Client: The target is an ABC transporter ATP-binding protein from Streptococcus pneumoniae: MATFIGRTNIIPANLEKRSDGAYIVFSDGYALRMPALDQVEEQAIHVSIRPEEFIKDESGDIEGTISDSVYLGLNTEYFIETGFASKIQVSEESTFEEELQKGNRIRLRINTQKLNIFSADGSQNLIKGVNHGM

The starting antibody Fv is: VH: QVQLVQSGAEVKKPGASVKVSCKASGYFDTDYIIGWFRQAPGQGLEWIGDIYPDDGDTNYNEIFKGKATMTADTSTNTAYMELSSLRSEDTAVYYCSRYNIVLPEDYWGQGTLVTVSS VL: DIQMTQRPDSLSASVGDRVTMSCKSSQSILNSNIQKNFLTWYQQKPGQPPKLLIYWASTRASGVPDRFSGSGSGTDFTFTISSLQPEDIATYYCQNFGYKSSTFGQGTKVEIK

Modelled complex:
């Protein structure tokens, strides 16, 4: 079967309230401060992160290992194992620079300005404060 | 309550183009996707593609690449799908739908009949 | 692309009957991060757009009657109407959702005997 390219990464997490406000907390303990969620109650959530919103960054907090790649011309799609997810998809513009190989390590950060956070059943987008489902 | 209203029926000759509009009432600053679908008479649903209106990012069904062009105008809360080089097999009802990144389509336009005949 | 195959193409049943139909994908549509299958069931009546019934293979959408249910995982999925009602005459479609290539099954038409 062909490798399947997804529209987005959907990753389970928890919204936790700490002394300085709301955090998204992933299964391995990696946590992101999310001021937009300060008014939202603690709950299980789904974090939606588009492949291009994972950014290659040598100083990033996310460590991963490349498990596969698919060349699509202008972009290369990498599949990466991290501490909080067995498979994330990361899209990077294809360049003349060295192509990353299976087994290579990579460091990433998340563009937190482009996340969507959904209730566990997917019915509510929690970042905007508006229920867009039925 | 979200409502999607599409432009009216069109009759076109082979080789022409058609541009279908989809206007959202109650549209908000959210990261929603507008999807486009068609249904030929007596046939099933076929996905054409979708667009993120806030940044214009598109995703096309491979068989419609080069034939369909999707755009969006957030100032009017309207999405557009243009189909070029029309053939008789493009005769169908065309639907727009709005869905979020996690959930499938729950808001559909009323459909736009496009008839392609010589 | 992921192909979605529905069976049967059509069926006839009496009011009150249990109705079952299948949907098979050409490859797994299980999202391993959230352990959900991105499989959706729609109802479509003549002259109307589709109506969402089930998402994530088994989760009933808001306002959908309890008689509608879905099950299955990976590549094999089932949609069931536990007690067919006259208003359930429609064509039912499965769809893979949440993947870059979204595809529908060809549909199962349900009629009353």
């Amino acid at each position: 079967m062909a490798t399947f390219i997804g529209r987005t990464n959907i990753i389970p997490a928890n919204l936790e309230k700490r002394s300085d406000g709301a955090y998204i907390v992933f299964s391995d303990g990696y946590a992101l401060r999310m001021p937009a969620l300060d008014q939202v109650e603690e709950q299980a959530i789904h974090v939606s992160i588009r492949p291009e919103e994972f950014i290659k960054d040598e100083s990033g907090d996310i460590e991963g290992t490349i498990s596969d790649s698919v060349y699509l011309g202008l972009n290369t799609e990498y599949f990466i194992e991290t501490g909080f997810a067995s498979k994330i998809q990361v899209s990077e513009e294809s360049t003349f620079e060295e192509e990353l190989q299976k087994g290579n390590r990579i460091r990433l950060r998340i563009n937190t300005q482009k996340l969507n956070i959904f209730s566990a059943d997917g019915s509510q987008n929690l970042i905007k404060g508006v229920n867009h489902g039925m | 309550q979200v409502q999607l209203v599409q432009s009216g029926a069109e009759v076109k000759k082979p080789g022409a183009s058609v541009k279908v509009s989809c206007k959202a009432s109650g549209y908000f600053d959210t990261d929603y996707i507008i999807g486009w679908f068609r249904q030929a008479p007596g046939q099933g649903l076929e996905w054409i593609g979708d667009i993120y209106p806030d940044d214009g990012d598109t995703n096309y069904n491979e068989i419609f690449k080069g034939k369909a062009t999707m755009t969006a105008d957030t100032s009017t809360n309207t999405a557009y799908m243009e189909l070029s080089s029309l053939r008789s097999e493009d005769t169908a009802v065309y639907y727009c739908s709005r869905y979020n990144i996690v959930l499938p389509e729950d808001y559909w336009g009323q459909g736009t009949l496009v008839t392609v005949s010589s | 692309d992921i192909q979605m195959t529905q069976r049967p193409d059509s069926l006839s049943a009496s009011v009150g009957d249990r109705v079952t139909m299948s949907c098979k994908s050409s490859q797994s549509i299980l999202n391993s991060n959230i352990q959900k299958n991105f499989l959706t069931w729609y109802q479509q009546k003549p002259g109307q757009p589709p109506k969402l019934l089930i998402y994530w293979a088994s989760t009933r959408a808001s306002g959908v009657p309890d008689r509608f249910s879905g099950s299955g995982s990976g590549t094999d999925f089932t949609f069931t109407i536990s007690s067919l009602q006259p208003e359930d005459i429609a064509t039912y479609y499965c769809q893979n959702f949440g993947y870059k290539s979204s595809t529908f099954g060809q549909g199962t038409k349900v009629e009353i005997k």

Where does it sit?

Consultant: On a surface of loops and strands that includes the target's Phe4, Arg7, Ile10, Arg50 and Phe118. Every structure and outcome here is computed, and none is confirmed by experiment. Numbering is sequential along each chain, and residues without a chain label are the target's.

Client: The first trial swaps heavy-chain aspartate 55 to glutamine and light-chain isoleucine 34 to alanine. The aspartate salt-bridges Arg50 and Lys114; the isoleucine rests against Ile10, Pro12 and His46. Is that beneficial?

Consultant: No, it is predicted to be very detrimental, with no reliable pose. Lost charge pairing, lost nonpolar bulk or both could be responsible.

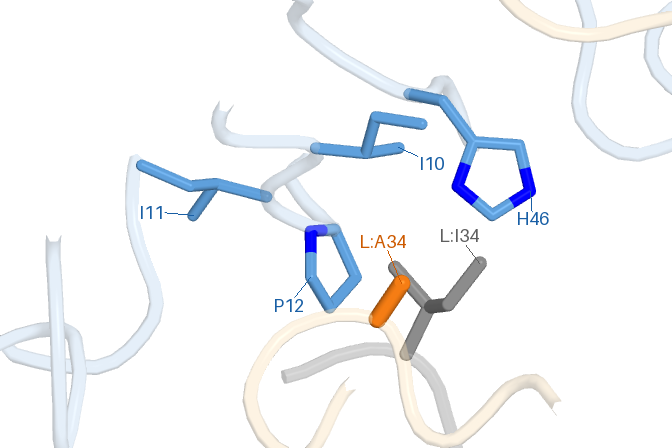
Light-chain isoleucine 34 to alanine near Ile10, Pro12 and His46, with the old side chain gray, the new orange and the target blue. Throughout, dashed lines are the polar contacts of just the one model drawn; the text goes by what most predictions agree on, which may be fewer bonds.

Client: Take that light-chain isoleucine 34 to tyrosine, and light-chain glycine 98, which grazes Gly6 and Arg7, to aspartate. Up, down or flat?

Consultant: Far down in the prediction, which cannot place the antibody convincingly. Either larger side chain may crowd the interface.

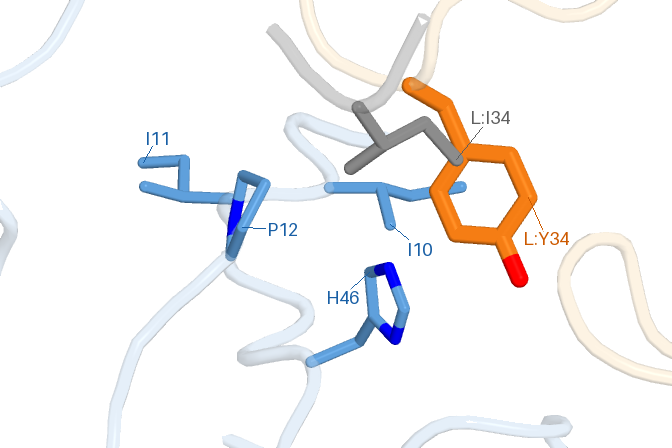
Light-chain isoleucine 34 to tyrosine near Ile10, Pro12 and His46.

Client: Next come heavy-chain threonine 30 to aspartate and light-chain serine 32 to valine. They brush Lys128 and Ser86, respectively. Claim: this variant binds better. Agree?

Consultant: Agree, it is predicted to bind better and becomes the incumbent. Light-chain Val32 packs against Thr3 and makes a backbone hydrogen bond with Phe4, while heavy-chain Asp30 only skims Asn116 and Lys128. The valine looks the likelier contributor, but neither swap is tested alone.

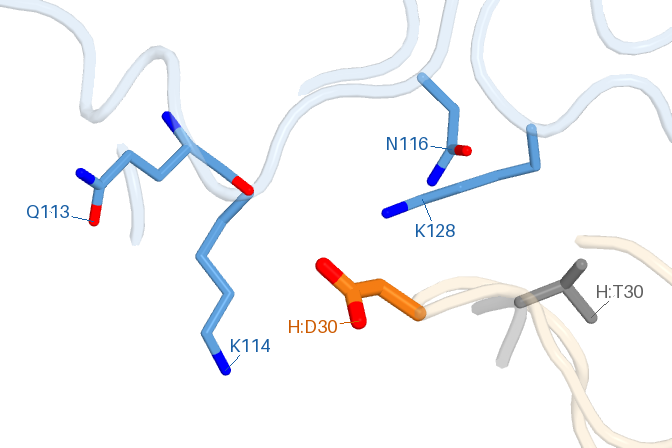
Heavy-chain threonine 30 to aspartate near Asn116 and Lys128, with the old binder overlaid on the new pose.

Client: Light-chain Ile29 leans on Phe4. What is the net effect of isoleucine 29 to alanine?

Consultant: A predicted net loss. Alanine loses that contact, light-chain Ile2 and Phe38 also leave Phe4, and light-chain Asn31 loses its hydrogen bond to the Ile5 backbone. The isoleucine probably supports a whole nonpolar cluster.

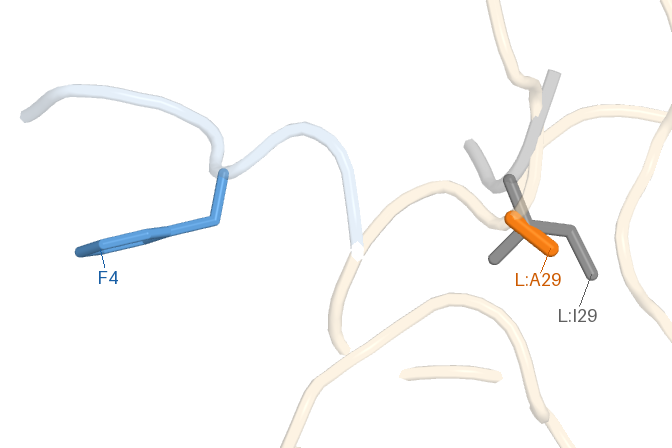
Light-chain isoleucine 29 to alanine near Phe4.

Client: Heavy-chain Asn100 lies against Phe118. Would asparagine 100 to tyrosine make a stronger or weaker candidate?

Consultant: Neither; it seems equivalent in the model. Tyrosine also meets Phe118, and with contacts shifting elsewhere, the ring brings no evident advantage.

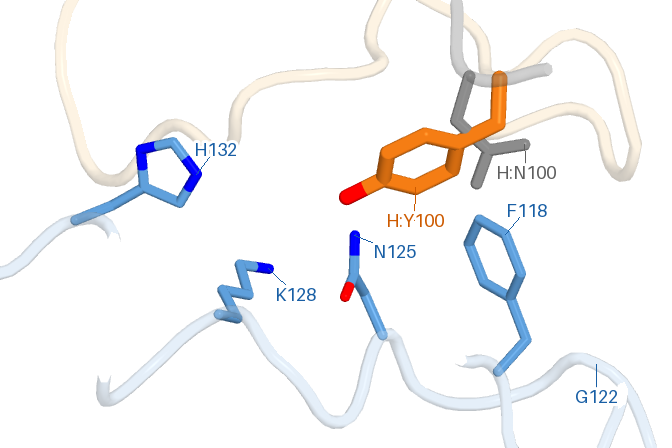
Heavy-chain asparagine 100 to tyrosine near Phe118 and Gly122.

Client: Consider heavy-chain aspartate 29 to tyrosine with light-chain phenylalanine 97 to isoleucine. The old residues contact Lys128 and Arg7, respectively. Stronger binder, weaker binder or no change?

Consultant: No predicted change. The tyrosine finds no stable partner, and the isoleucine only grazes Phe4, Gly6 and Arg7. Neither original contact appears essential.

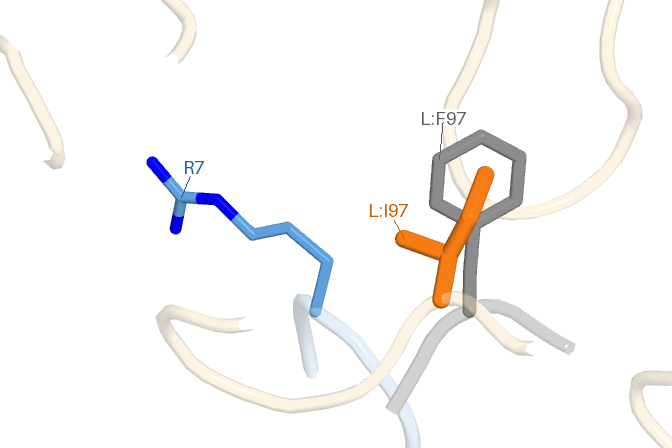
Light-chain phenylalanine 97 to isoleucine near Arg7.

Client: Heavy-chain Asp50 salt-bridges Arg7, while heavy-chain Glu105 has no lasting contact. Can aspartate 50 to arginine with glutamate 105 to valine be regarded as beneficial?

Consultant: No, the modelled loss is large, and no dependable pose emerges. A positive charge facing Arg7 plausibly repels it, though the valine may share the blame.

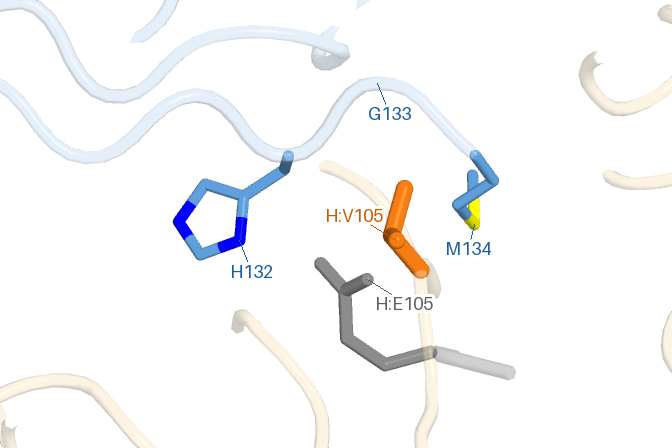
Heavy-chain glutamate 105 to valine near His132 and Met134, with the variant overlaid on the earlier pose.

Client: What about heavy-chain tyrosine 32 to histidine and aspartate 57 to glycine? The tyrosine has no regular partner, and the aspartate sits near like-charged Glu52. Up, down or flat?

Consultant: Flat, as computed. Neither new residue holds a contact, although heavy-chain Asp30 and Asp54 now engage Arg50. Relieving the apparent repulsion seems to buy little in this pairing.

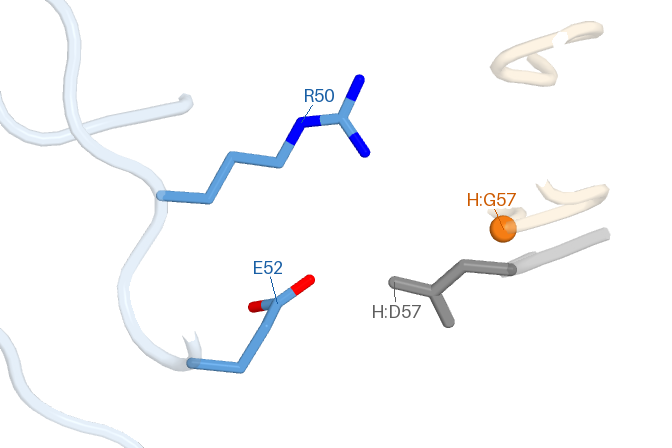
Heavy-chain aspartate 57 to glycine near Arg50 and Glu52.

Client: Light-chain Tyr99 touches Pro51 and Gln89 and shares a backbone hydrogen bond with Gly6. Claim: tyrosine 99 to phenylalanine binds better.

Consultant: Disagree; predicted binding is about equal. The ring moves to Phe4, while several other light-chain contacts lapse. The hydroxyl looks dispensable here.

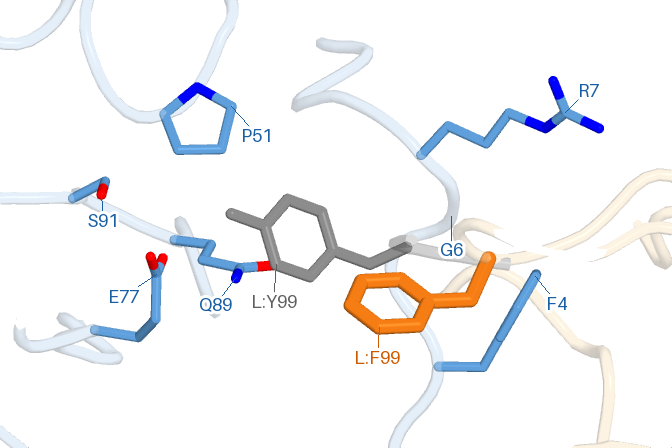
Light-chain tyrosine 99 to phenylalanine near Phe4, Gly6, Pro51 and Gln89.

Client: And the net effect of the same light-chain tyrosine 99 to glutamate, plus light-chain serine 62, which has no firm contact, to leucine?

Consultant: No net effect is predicted. Leucine stays unengaged, and glutamate merely brushes Phe4, Gly6 and Arg7. Even the ring seems optional in this incumbent.

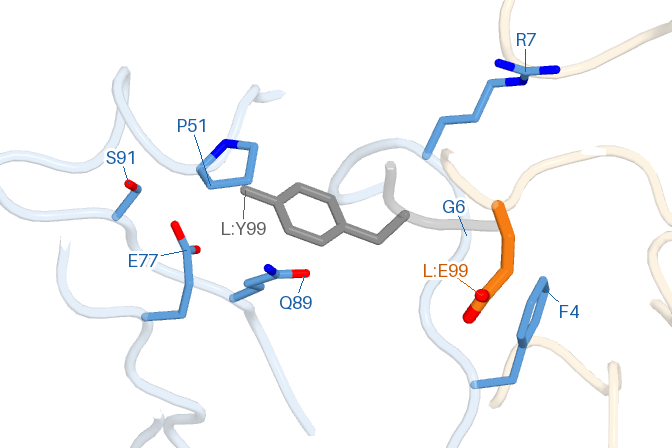
Light-chain tyrosine 99 to glutamate near Phe4, Gly6, Arg7 and Pro51.

Client: Light-chain Lys100 holds no steady contact in the incumbent. Is lysine 100 to arginine stronger or weaker?

Consultant: Weaker, the model suggests. The arginine presses against Arg7, and repulsion probably outweighs the packing gained elsewhere by heavy-chain Ile101 and Val102.

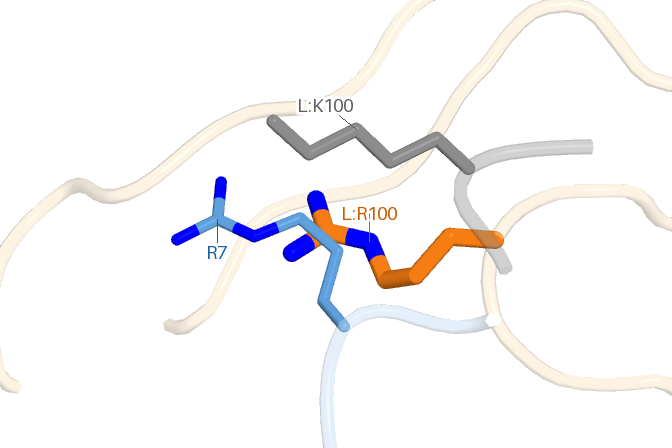
Light-chain lysine 100 to arginine near Arg7, with the old binder overlaid on the new pose.

Client: Heavy-chain Asp30 skims Asn116 and Lys128, and light-chain Phe38 covers Phe4, Gly6 and Ile10. Which bin takes aspartate 30 to alanine with phenylalanine 38 to lysine: stronger, weaker or no change?

Consultant: Much weaker by prediction, without a credible pose. I suspect the charge placed against a nonpolar patch, but the swaps cannot be separated.

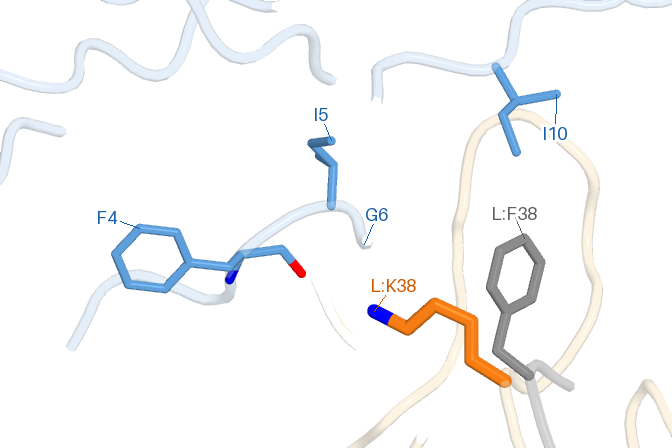
Light-chain phenylalanine 38 to lysine near Phe4, Gly6 and Ile10.

Client: Heavy-chain Asp29 contacts Lys128, and light-chain Asn33 hydrogen-bonds to the Lys87 backbone. Is aspartate 29 to asparagine with asparagine 33 to valine beneficial?

Consultant: No, it is expected to be severely detrimental, and the pose becomes uncertain. An earlier trial replaces that aspartate without net harm, so suspicion falls on the valine, whose side chain cannot hydrogen-bond.

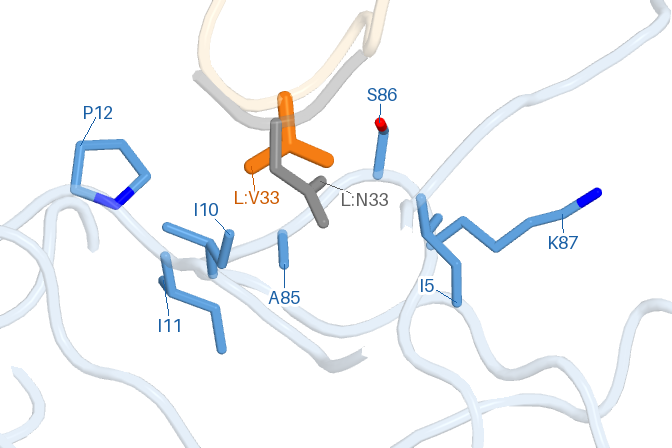
Light-chain asparagine 33 to valine near Ser86 and Lys87, with the variant overlaid on the earlier pose.

Client: Now heavy-chain aspartate 106 to glutamate and light-chain serine 102 to asparagine. The aspartate has no stable contact; the serine just reaches Arg7. Up, down or flat?

Consultant: Down, as modelled. Neither replacement engages the target, and light-chain Phe38 slips off Phe4. The contacts do not really explain this loss.

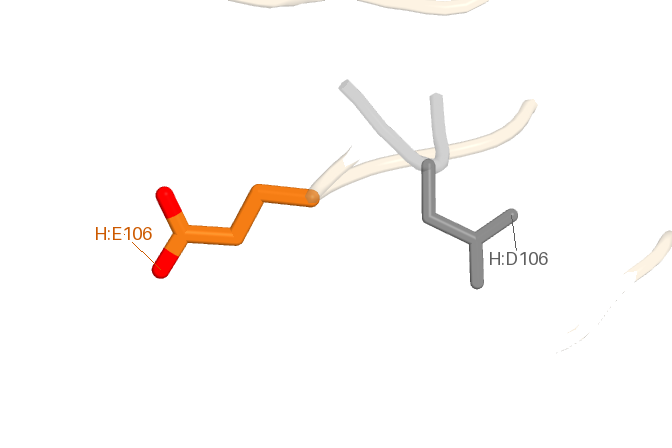
Heavy-chain aspartate 106 to glutamate, with no target residue close enough to draw.

Client: Heavy-chain Ile101 rests on Thr8. Claim: isoleucine 101 to glutamate makes a better binder.

Consultant: Agree, it is predicted to bind far better and becomes the incumbent. Glutamate keeps the Thr8 contact, packs against Ser48 and Phe118, hydrogen-bonds to Ser48 and Asn116, and salt-bridges Arg50. Its carboxylate apparently satisfies polar partners that isoleucine cannot.

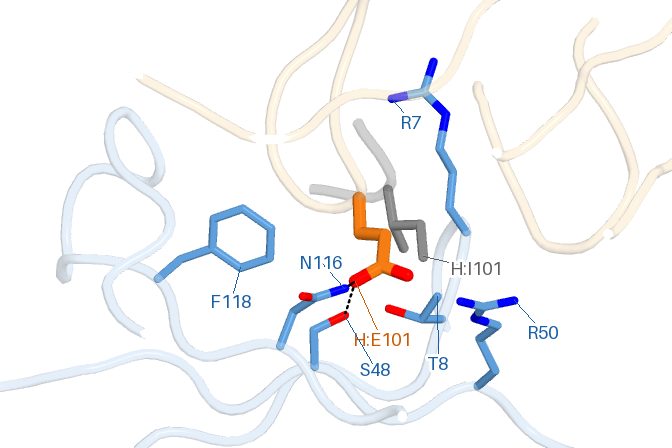
Heavy-chain isoleucine 101 to glutamate near Thr8, Ser48, Arg50, Asn116 and Phe118.

Client: Heavy-chain Tyr99 lies against Arg7. Light-chain Tyr99 now touches Pro51 and hydrogen-bonds to Glu52 and the Gly6 backbone. What is the net effect of heavy-chain tyrosine 99 to aspartate with light-chain tyrosine 99 to valine?

Consultant: A predicted net loss, although the aspartate salt-bridges Arg7 and the valine meets Phe4. Earlier light-chain swaps there are tolerated, which may implicate the heavy-chain ring, but the light-chain tyrosine's bond to Glu52 could now matter too.

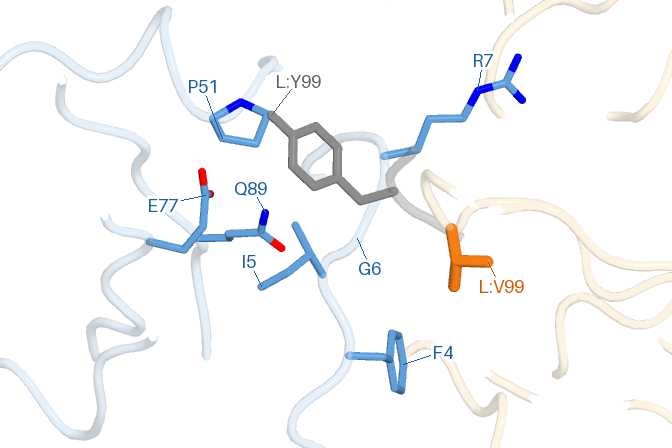
Light-chain tyrosine 99 to valine near Phe4, Gly6 and Pro51.

Client: Which design comes out best?

Consultant: The one carrying heavy-chain threonine 30 to aspartate, light-chain serine 32 to valine and heavy-chain isoleucine 101 to glutamate. Its predicted binding is far better than at the start, with moderate confidence in the interface. Its sequence is: VH: QVQLVQSGAEVKKPGASVKVSCKASGYFDDDYIIGWFRQAPGQGLEWIGDIYPDDGDTNYNEIFKGKATMTADTSTNTAYMELSSLRSEDTAVYYCSRYNEVLPEDYWGQGTLVTVSS VL: DIQMTQRPDSLSASVGDRVTMSCKSSQSILNVNIQKNFLTWYQQKPGQPPKLLIYWASTRASGVPDRFSGSGSGTDFTFTISSLQPEDIATYYCQNFGYKSSTFGQGTKVEIK

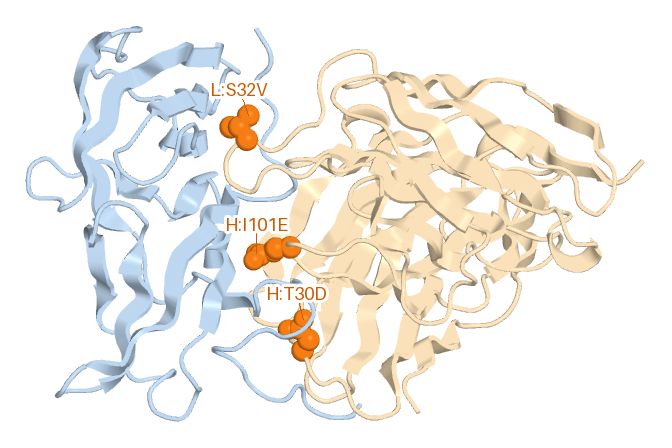
The final complex, with the target pale blue, the binder pale orange and the changed side chains as orange spheres.

Client: So what does this target want?

Consultant: The predictions most clearly favor glutamate at heavy-chain 101, reaching Ser48, Arg50 and Asn116. They also favor a large nonpolar side chain at light-chain 29, against Phe4. Paired swaps more tentatively support keeping light-chain Ile34 and Phe38 over Ile10, light-chain Asn33 for backbone hydrogen bonding, heavy-chain Asp55 beside Arg50 and Lys114, and heavy-chain Tyr99 against Arg7. They disfavor bringing arginine close to Arg7, and probably shrinking or charging the residues that cover Phe4 and Ile10.